Designing an antibody Fv against a HicB family protein

The target is a HicB family protein from Actinomycetes: MSMNTSVIVNHYSYRVQWSAEDGEYVGTCAELPGLSWLDESPAKTLNGIQKVAGEAVADMEANGGKIPEPYGPLFV

The starting Fv, with its heavy chain (HC) and light chain (LC) each numbered sequentially: VH: QVQLVQSGAEVKKPGASVKVSCKASGYDFEKSIMHWVRQAPGQGLEWMGYIFVEDGDTKYNEKFKGKATMTSDTSASTAYMELSSLRSDDTAVYYCARYSYEDGGWFAYWGQGTTVTVSS VL: DIVMTQSPSTLSASVGDRVTITCKASQSISKNLAWYQQKPGKAPKLLISDANNLQSGVPSRFSGSGSGTEFTLTISSLQPDDFATYFCQQNKSRSATFGQGTKLEIK

Backbone model:
């Protein structure tokens, strides 16, 4: 129960897209729409946005904030 | 409350190395990302790089590759930044800093700074 | 890389003045910009996030505006505590880039 935040973050919906404007890949997380991560490859971008989501959720938990539920397979 | 407390000022000769520490408290240090920022005398702020504390993965500003080495010790809740082969133009204040995500991810938490002086 | 250019480098003003500091990005950063205040011997303090979001505890005389490539920080009625150096910072990439700073001095 107490270490559930890593599992929750791993269940979030991530997107990695090429950004011609930035010349890098952009990672985003649907459940945390204010977050992004830019990196040079799709793999690095996915790793980065997942790490940032983990840090953000840890902050929300520490401040008594509500952690978003994963959207799951119905997300498109 | 989130606190970042850095090691004290250092005076070094050219060619030496220095290791600055940043002790964190008030948050889950293992799940965090620690950034380092340099400020030369009378100059602006310059991002040096970060470390993902959980797995030790790092990214460096190209300017500091080979100069700076970032590490962490989760058991001590402490991040480290080591500068090698010091030159006089490495004289600066070095900050550790961490994002807050309440407002979209910005440097809300800073250490007090560590002055490194490199002189003959 | 995204280059952030501030103007002016130094601004002399009196208590009660309205002051404006400008930051330009070399490419669009949308609203991914923050403003920091730094006093001598102290670490920077975050004032404004996402171009115009005032941080908790920051006086309402501070405001930010802009999007894309041009951004401003405005202090509507300058107070003695506001004499400091101000930096902008882009966060569109985690390889963060700061402006060179604007020193706000007492006239």
């Amino acid at each position: 129960m107490s270490m559930n935040t890593s599992v929750i973050v791993n269940h979030y919906s991530y997107r990695v897209q090429w950004s011609a404007e930035d010349g890098e890949y952009v990672g985003t997380c649907a459940e945390l729409p204010g977050l992004s991560w830019l990196d040079e490859s799709p793999a690095k971008t996915l790793n980065g946005i997942q790490k940032v989501a983990g840090e953000a959720v840890a902050d929300m938990e520490a401040n008594g904030g509500k952690i978003p539920e994963p959207y799951g397979p119905l997300f498109v | 409350q989130v606190q970042l407390v850095q090691s004290g000022a250092e005076v070094k000769k050219p060619g030496a190395s220095v290791k600055v520490s940043c002790k964190a408290s008030g948050y889950d240090f293992e799940k965090s990302i620690m950034h380092w920022v340099r400020q030369a005398p009378g100059q602006g702020l310059e991002w040096m790089g970060y470390i993902f504390v959980e797995d030790g993965d790092t990214k460096y500003n190209e300017k500091f590759k080979g100069k700076a080495t970032m590490t962490s010790d989760t058991s001590a809740s402490t991040a480290y930044m080591e500068l090698s082969s010091l030159r006089s133009d490495d004289t600066a204040v070095y900050y550790c800093a961490r994002y807050s995500y309440e407002d979209g991810g910005w440097f809300a938490y800073w250490g007090q700074g560590t002055t490194v002086t490199v002189s003959s | 890389d995204i280059v952030m250019t501030q103007s002016p480098s130094t601004l002399s003003a009196s208590v009660g003045d309205r002051v404006t500091i400008t930051c330009k990005a070399s490419q669009s950063i949308s609203k991914n910009l923050a403003w920091y205040q730094q006093k001598p011997g102290k670490a920077p303090k975050l004032l404004i996030s996402d171009a115009n979001n005032l941080q908790s505890g920051v006086p309402s005389r501070f405001s930010g505006s802009g999007s894309g490539t041009e951004f401003t920080l405005t202090i509507s009625s300058l107070q003695p505590d506001d004499f400091a150096t101000y930096f902008c910072q882009q966060n569109k990439s985690r390889s963060a880039t700061f402006g060179q700073g604007t020193k706000l001095e007492i006239k």

All structures and changes in binding described here are computational predictions, unconfirmed by measurement.

1. Does the HC E102S variant show enhanced predicted affinity over the starting design? No, the two are comparable. HC Glu102, in CDR-H3, only grazes target Asn63, and serine lies just as loosely against target Asp59 and Asn63. Nearby contacts are traded: HC Tyr101 gains packing on target Asp59, for example, while LC Lys92 loses its salt bridge to target Glu21. The starting design remains the incumbent.

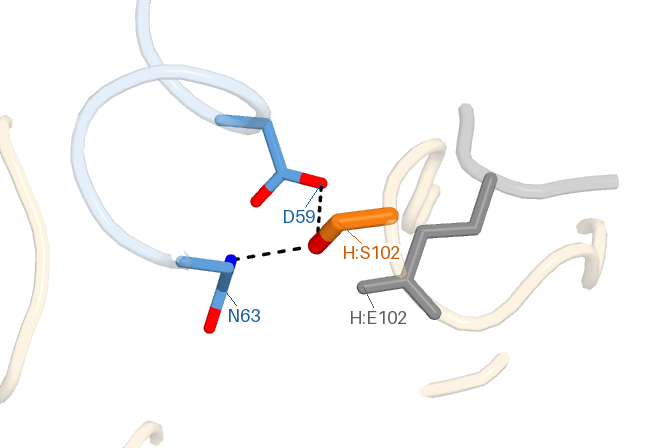
HC E102S is shown near target Asp59 and Asn63, with the old side chain gray, the new one orange and the target residues blue. Here and below, any dashes link polar atoms that lie close in one sampled model; only those that persist from model to model count as bonds in the text.

2. Is HC R98Y likely to strengthen binding? No, it is predicted to weaken it greatly. HC Arg98, in CDR-H3, forms salt bridges with Glu55 and Asp59 on a target helix. With tyrosine there, the Fv has no reliably modelled position on the target. A neutral ring cannot supply the charge pairing that arginine offers this acidic surface, which plausibly contributes to the loss.

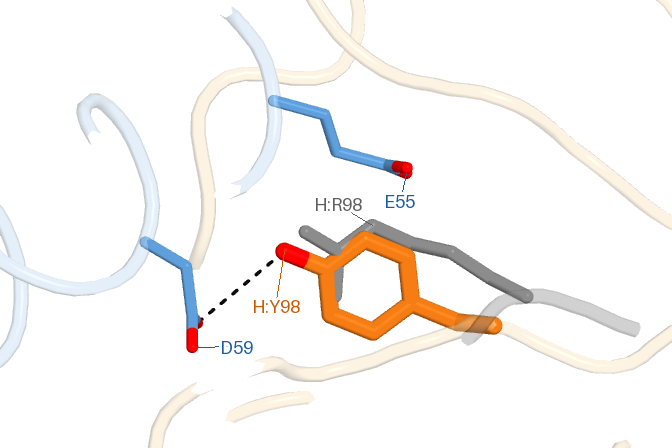
HC R98Y is shown with target Glu55 and Asp59.

3. Would HC E102D be expected to give the target a stronger partner than the incumbent? No, an equivalent one. Aspartate keeps the negative charge on a shorter side chain and, like glutamate, only brushes target Asn63. With so little contact, the difference in reach seems unimportant, and HC Glu102 stays.

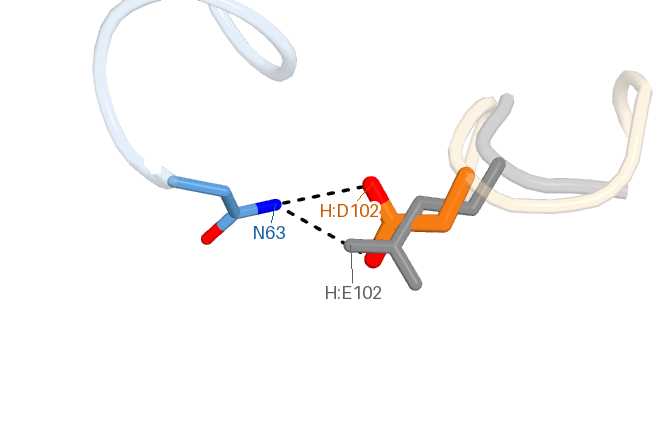
HC E102D is shown with target Asn63.

4. Does HC S100Y enhance predicted affinity over the incumbent? No, it diminishes it. HC Ser100, in CDR-H3, makes only glancing contact with target Asp59, and the much larger tyrosine merely skims target Asp59 and Asn63. Meanwhile, HC Ser32 loses its packing against target Glu55. In this setting, the added bulk may disturb the neighbouring loop without earning a firm contact of its own.

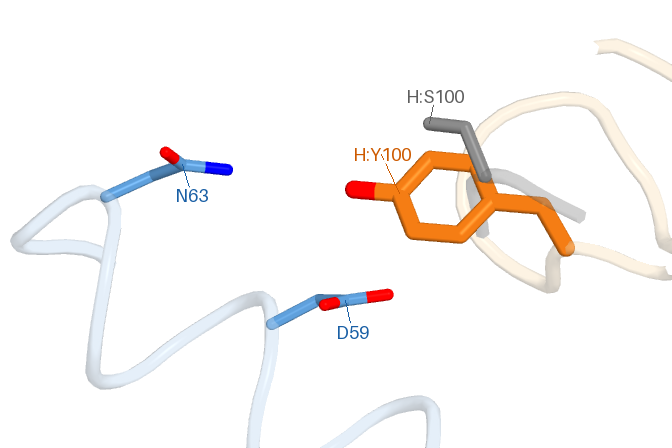
HC S100Y is shown with target Asp59 and Asn63.

5. Is HC D55S likely to tighten binding? No, it is predicted to loosen it. HC Asp55, in CDR-H2, forms a salt bridge with Lys51 on the target helix, whereas serine hardly reaches that lysine. A small neutral hydroxyl appears to be a poor substitute for a carboxylate beside this positive charge.

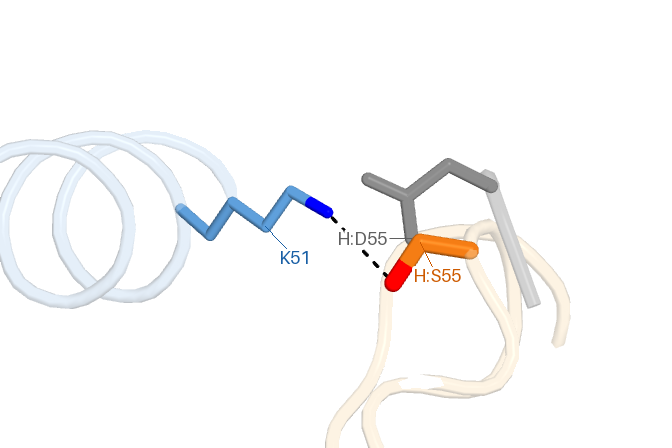
HC D55S is shown with target Lys51.

6. Does HC S32Y give the target a stronger predicted partner than the incumbent? Yes, a stronger one. HC Ser32, in CDR-H1, rests against target Glu55. Tyrosine keeps that contact and extends a helical turn farther, packing against target Asp59 and hydrogen bonding to it. A ring tipped with a hydroxyl seems well suited to covering this polar stretch of helix.

   Other contacts move too. HC Asp57 replaces HC Glu54 in a salt bridge to target Lys51, HC Lys31 exchanges a hydrogen bond to target Ser6 for packing on target Ala58, and HC Lys59 hydrogen bonds to the backbone of target Leu38. HC Phe52 loses its packing on target Trp37. This variant becomes the incumbent.

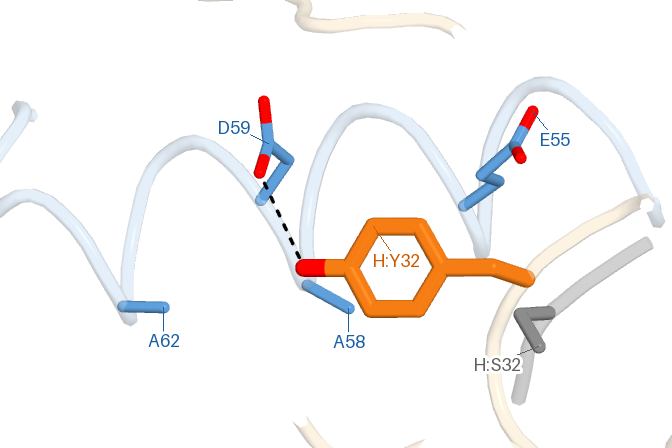
HC S32Y is shown with target Glu55, Ala58, Asp59 and Ala62.

7. Does the HC D57Y variant show higher computed affinity than the incumbent? No, lower. HC Asp57, in CDR-H2, now pairs with target Lys51, but tyrosine finds no lasting contact with the target. A hydrogen bond from HC Glu102 to target Asn63 also disappears. As at HC position 55, removing an acid that pairs with the lysine is the likely cost.

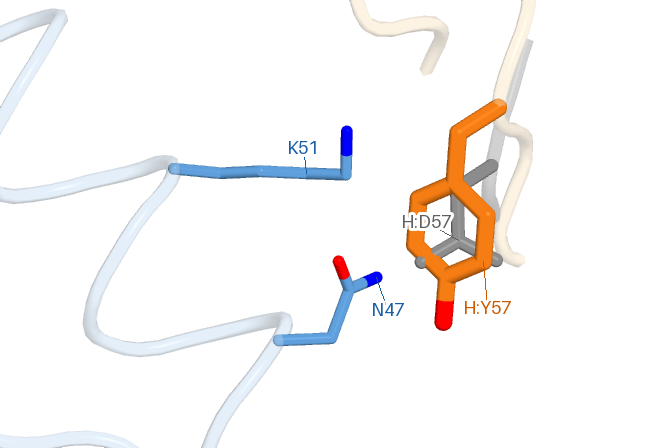
HC D57Y is shown with target Asn47 and Lys51.

8. Is HC F52E likely to strengthen binding? No, the prediction is much weaker binding. In the incumbent, HC Phe52 of CDR-H2 lies against target Lys51. Glutamate could in principle pair with that lysine, yet the variant yields no trustworthy model of the complex. Lysine has a long hydrocarbon stem as well as a charged tip, so a ring to rest on may matter more here than another acid.

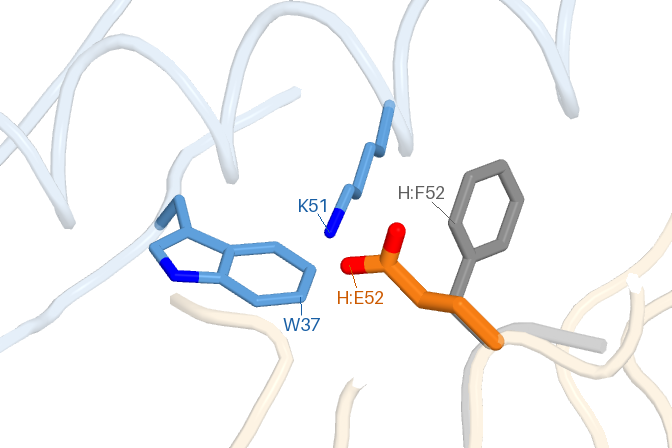
HC F52E is laid onto the earlier design's pose, with target Trp37 and Lys51 drawn.

9. Would HC Y101R be expected to make the Fv a stronger partner for the target? Yes, a stronger one. HC Tyr101, in CDR-H3, packs against target Leu35, Val52, Glu55, Ala56 and Asp59, and hydrogen bonds to Glu55. Arginine retains the packing on target Val52, Glu55 and Ala56, along with a hydrogen bond from its own backbone to target Asp59, and now meets Glu55 in a salt bridge. Its stem appears to suit the nonpolar patch while its tip complements the adjacent acid.

   The Fv also shifts on the target, so the gain may not be wholly local. HC Tyr32 adds packing on target Ala58 and a hydrogen bond to the backbone of target Asp59, and LC Arg94 gains a salt bridge to target Glu24. HC Lys59 and LC Lys92 lose hydrogen bonds to the target backbone, and LC Gln27 stops packing on target Glu21. The new incumbent carries both HC S32Y and HC Y101R.

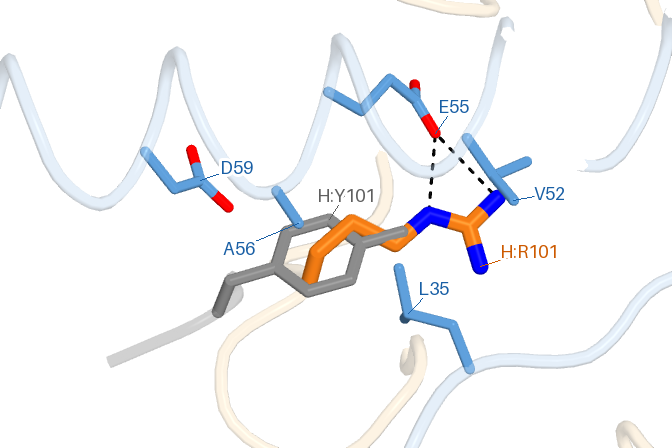
HC Y101R is shown with target Leu35, Val52, Glu55, Ala56 and Asp59.

10. Does HC R101E enhance modelled affinity over the incumbent? No, it diminishes it sharply. The swap removes the arginine that packs on the helix and pairs with target Glu55, and no dependable binding arrangement emerges. Glutamate would bring a negative charge close to target Glu55 and Asp59, making repulsion a reasonable explanation.

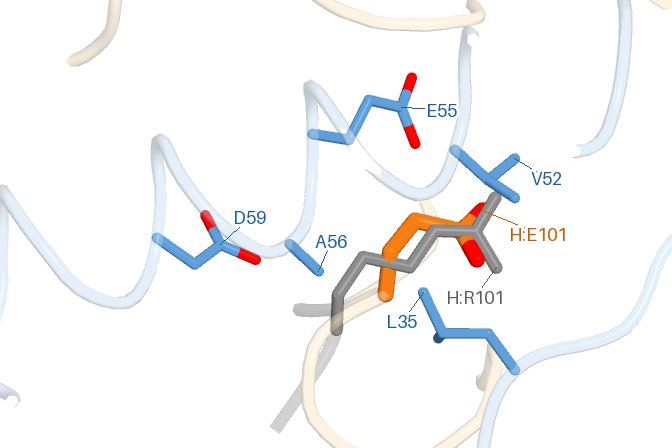
HC R101E is shown with target Leu35, Val52, Glu55, Ala56 and Asp59.

11. Is HC R98K likely to improve binding? No, it is predicted to weaken it severely. HC Arg98 forms a salt bridge with target Asp59 in the incumbent, while lysine scarcely meets that residue. The bridge between HC Arg101 and target Glu55 is lost as well. Since neither tyrosine nor lysine serves here, the position seems to need the reach and broad hydrogen bonding of arginine's guanidinium group in addition to its charge.

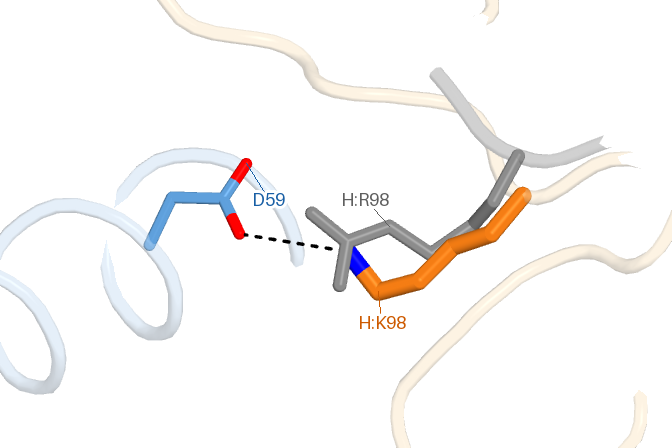
HC R98K is shown with target Asp59.

12. Does HC F52D offer the target a stronger predicted partner than the incumbent? No, a far weaker one. HC Phe52 now sits against both target Trp37 and Lys51, and aspartate replaces that packing with a salt bridge to the lysine. HC Glu54 also pairs with target Lys51 and HC Ile33 packs against it, while HC Asp55 loses its bridge. The new charge pairs apparently cannot make up for the missing ring, perhaps because neighbouring acids compete for the same lysine.

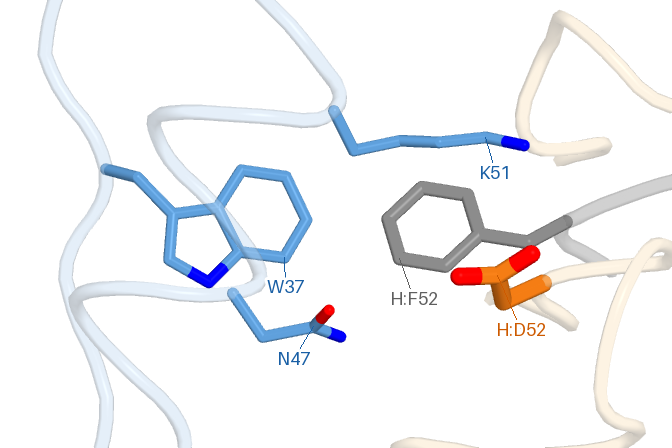
HC F52D is shown with target Trp37, Asn47 and Lys51.

13. Does HC S100Y, made on the present incumbent, show enhanced predicted affinity? No, it is comparable. Where serine only grazes target Asp59, tyrosine now packs against target Asp59 and Asn63 and hydrogen bonds to the latter. The contacts do not explain why this brings no gain. The same swap is unfavorable in trial 4, so its effect seems to depend on the surrounding residues. HC Ser100 stays.

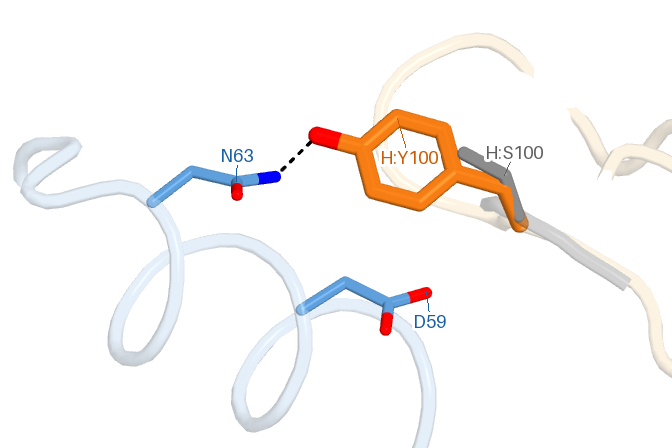
HC S100Y is shown with target Asp59 and Asn63.

14. Is HC E102S likely to strengthen binding in the present incumbent? No, it is predicted to be about neutral. HC Glu102 lightly touches target Asp59, and serine makes a hydrogen bond to target Asn63. A bond at the edge of an interface may do little more than replace one with water, which could account for the result. The swap is not kept.

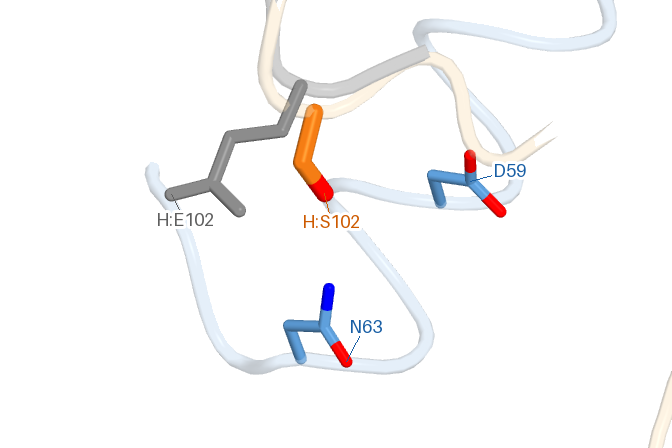
HC E102S is shown with target Asp59 and Asn63.

15. Would HC F52L be expected to give the target a stronger partner? No, a much weaker one. HC Phe52 nestles against target Trp37 and Lys51, but with leucine the Fv cannot be placed with any assurance. Leucine is nonpolar too, though smaller and branched. Taken with the glutamate and aspartate trials, this suggests that the flat aromatic face matters and that hydrophobic character alone is insufficient.

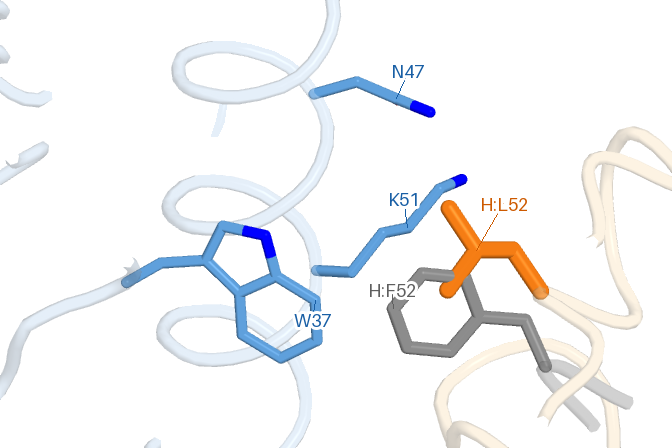
HC F52L is shown with target Trp37, Asn47 and Lys51.

16. Does the HC E102N variant show higher computed affinity than the incumbent? No, about the same. Glutamate brushes target Asp59, and asparagine makes similarly faint contact with target Asp59 and Asn63. Serine, aspartate and asparagine all leave the prediction essentially level, so this side chain probably contributes little. The incumbent is unchanged.

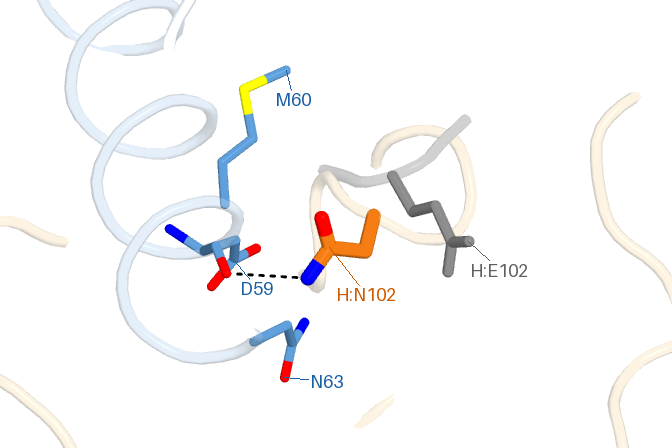
HC E102N is shown with target Asp59, Met60 and Asn63.

17. Is HC Y32S, which restores the starting residue, likely to tighten binding? No, it is predicted to weaken it greatly. HC Tyr32 covers target Glu55, Ala58 and Asp59 and hydrogen bonds to both the side chain and backbone of Asp59. With serine, no convincing bound orientation is found. Because the starting design accommodates serine alongside HC Tyr101, the arrangement adopted with HC Arg101 may depend on HC Tyr32.

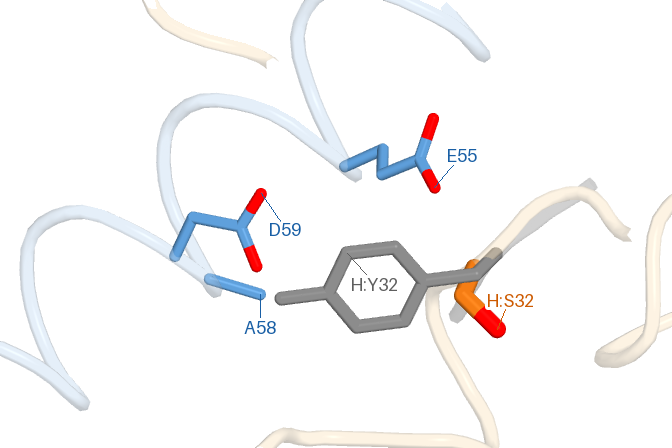
HC Y32S is shown with target Glu55, Ala58 and Asp59.

18. Does HC R101K give the target a stronger predicted partner than the incumbent? No, a far weaker one. HC Arg101 lies along target Val52, Glu55 and Ala56 and forms a salt bridge with Glu55, whereas lysine leaves the placement of the Fv uncertain. Uncharged tyrosine is accommodated here in earlier designs, so charge cannot be the whole explanation. Arginine and tyrosine both offer a flat group that can pack and donate a hydrogen bond, which may be what the site favors.

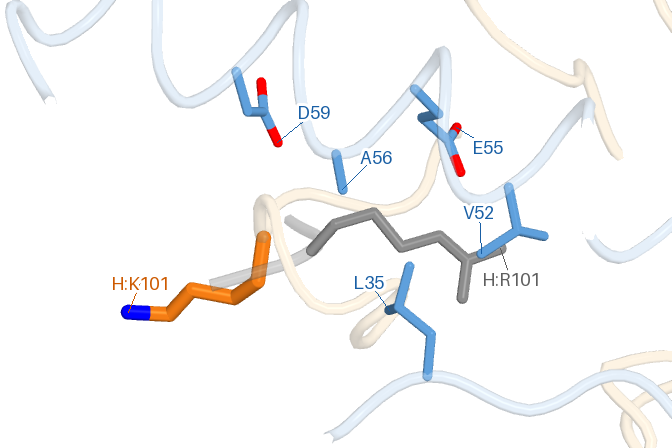
HC R101K is shown with target Leu35, Val52, Glu55, Ala56 and Asp59.

The best design overall comes from trial 9 and carries HC S32Y and HC Y101R: VH: QVQLVQSGAEVKKPGASVKVSCKASGYDFEKYIMHWVRQAPGQGLEWMGYIFVEDGDTKYNEKFKGKATMTSDTSASTAYMELSSLRSDDTAVYYCARYSREDGGWFAYWGQGTTVTVSS VL: DIVMTQSPSTLSASVGDRVTITCKASQSISKNLAWYQQKPGKAPKLLISDANNLQSGVPSRFSGSGSGTEFTLTISSLQPDDFATYFCQQNKSRSATFGQGTKLEIK

It is predicted to bind far better than the starting design, although confidence in its modelled interface is only moderate.

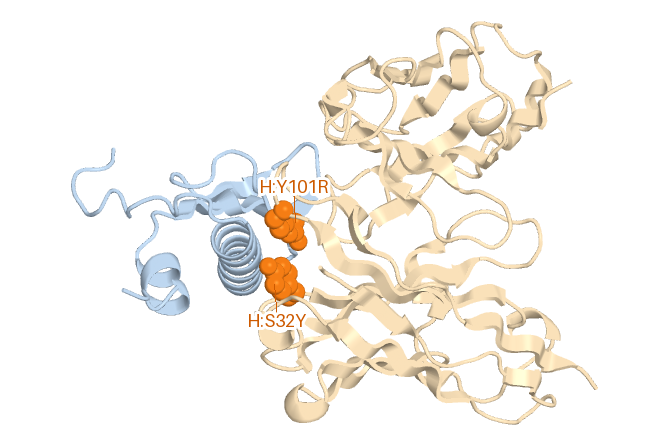
The whole final complex is shown with the target pale blue, the binder pale orange and the side chains that differ from the start as orange spheres.

For this target, the predictions favor a binder that meets the acidic helix face around target Glu55 and Asp59 with arginine and tyrosine. HC Arg98 pairs with target Asp59, HC Arg101 pairs with target Glu55 while covering Val52 and Ala56, and HC Tyr32 adds packing and hydrogen bonds along the same face. At target Trp37 and Lys51, they favor an aromatic ring at HC position 52, with aspartates at HC positions 55 and 57, though of these aspartates only HC Asp55 holds a salt bridge in the final model.

Other residues support the modelled interface but are untested by swaps. HC Ile33 and HC Tyr50 pack against target Trp37, as does LC Arg94, which also pairs with target Glu24 and Asp39. LC Gln27 and LC Lys92 engage target Asp22.

The predictions argue against replacing either HC Arg98 or HC Arg101, even with lysine, shrinking HC Tyr32 to serine, putting an acid or leucine at HC position 52, or removing the CDR-H2 aspartates. Tyrosine at HC position 100 is neutral at best, and HC position 102 accepts several polar side chains without any expected gain in binding.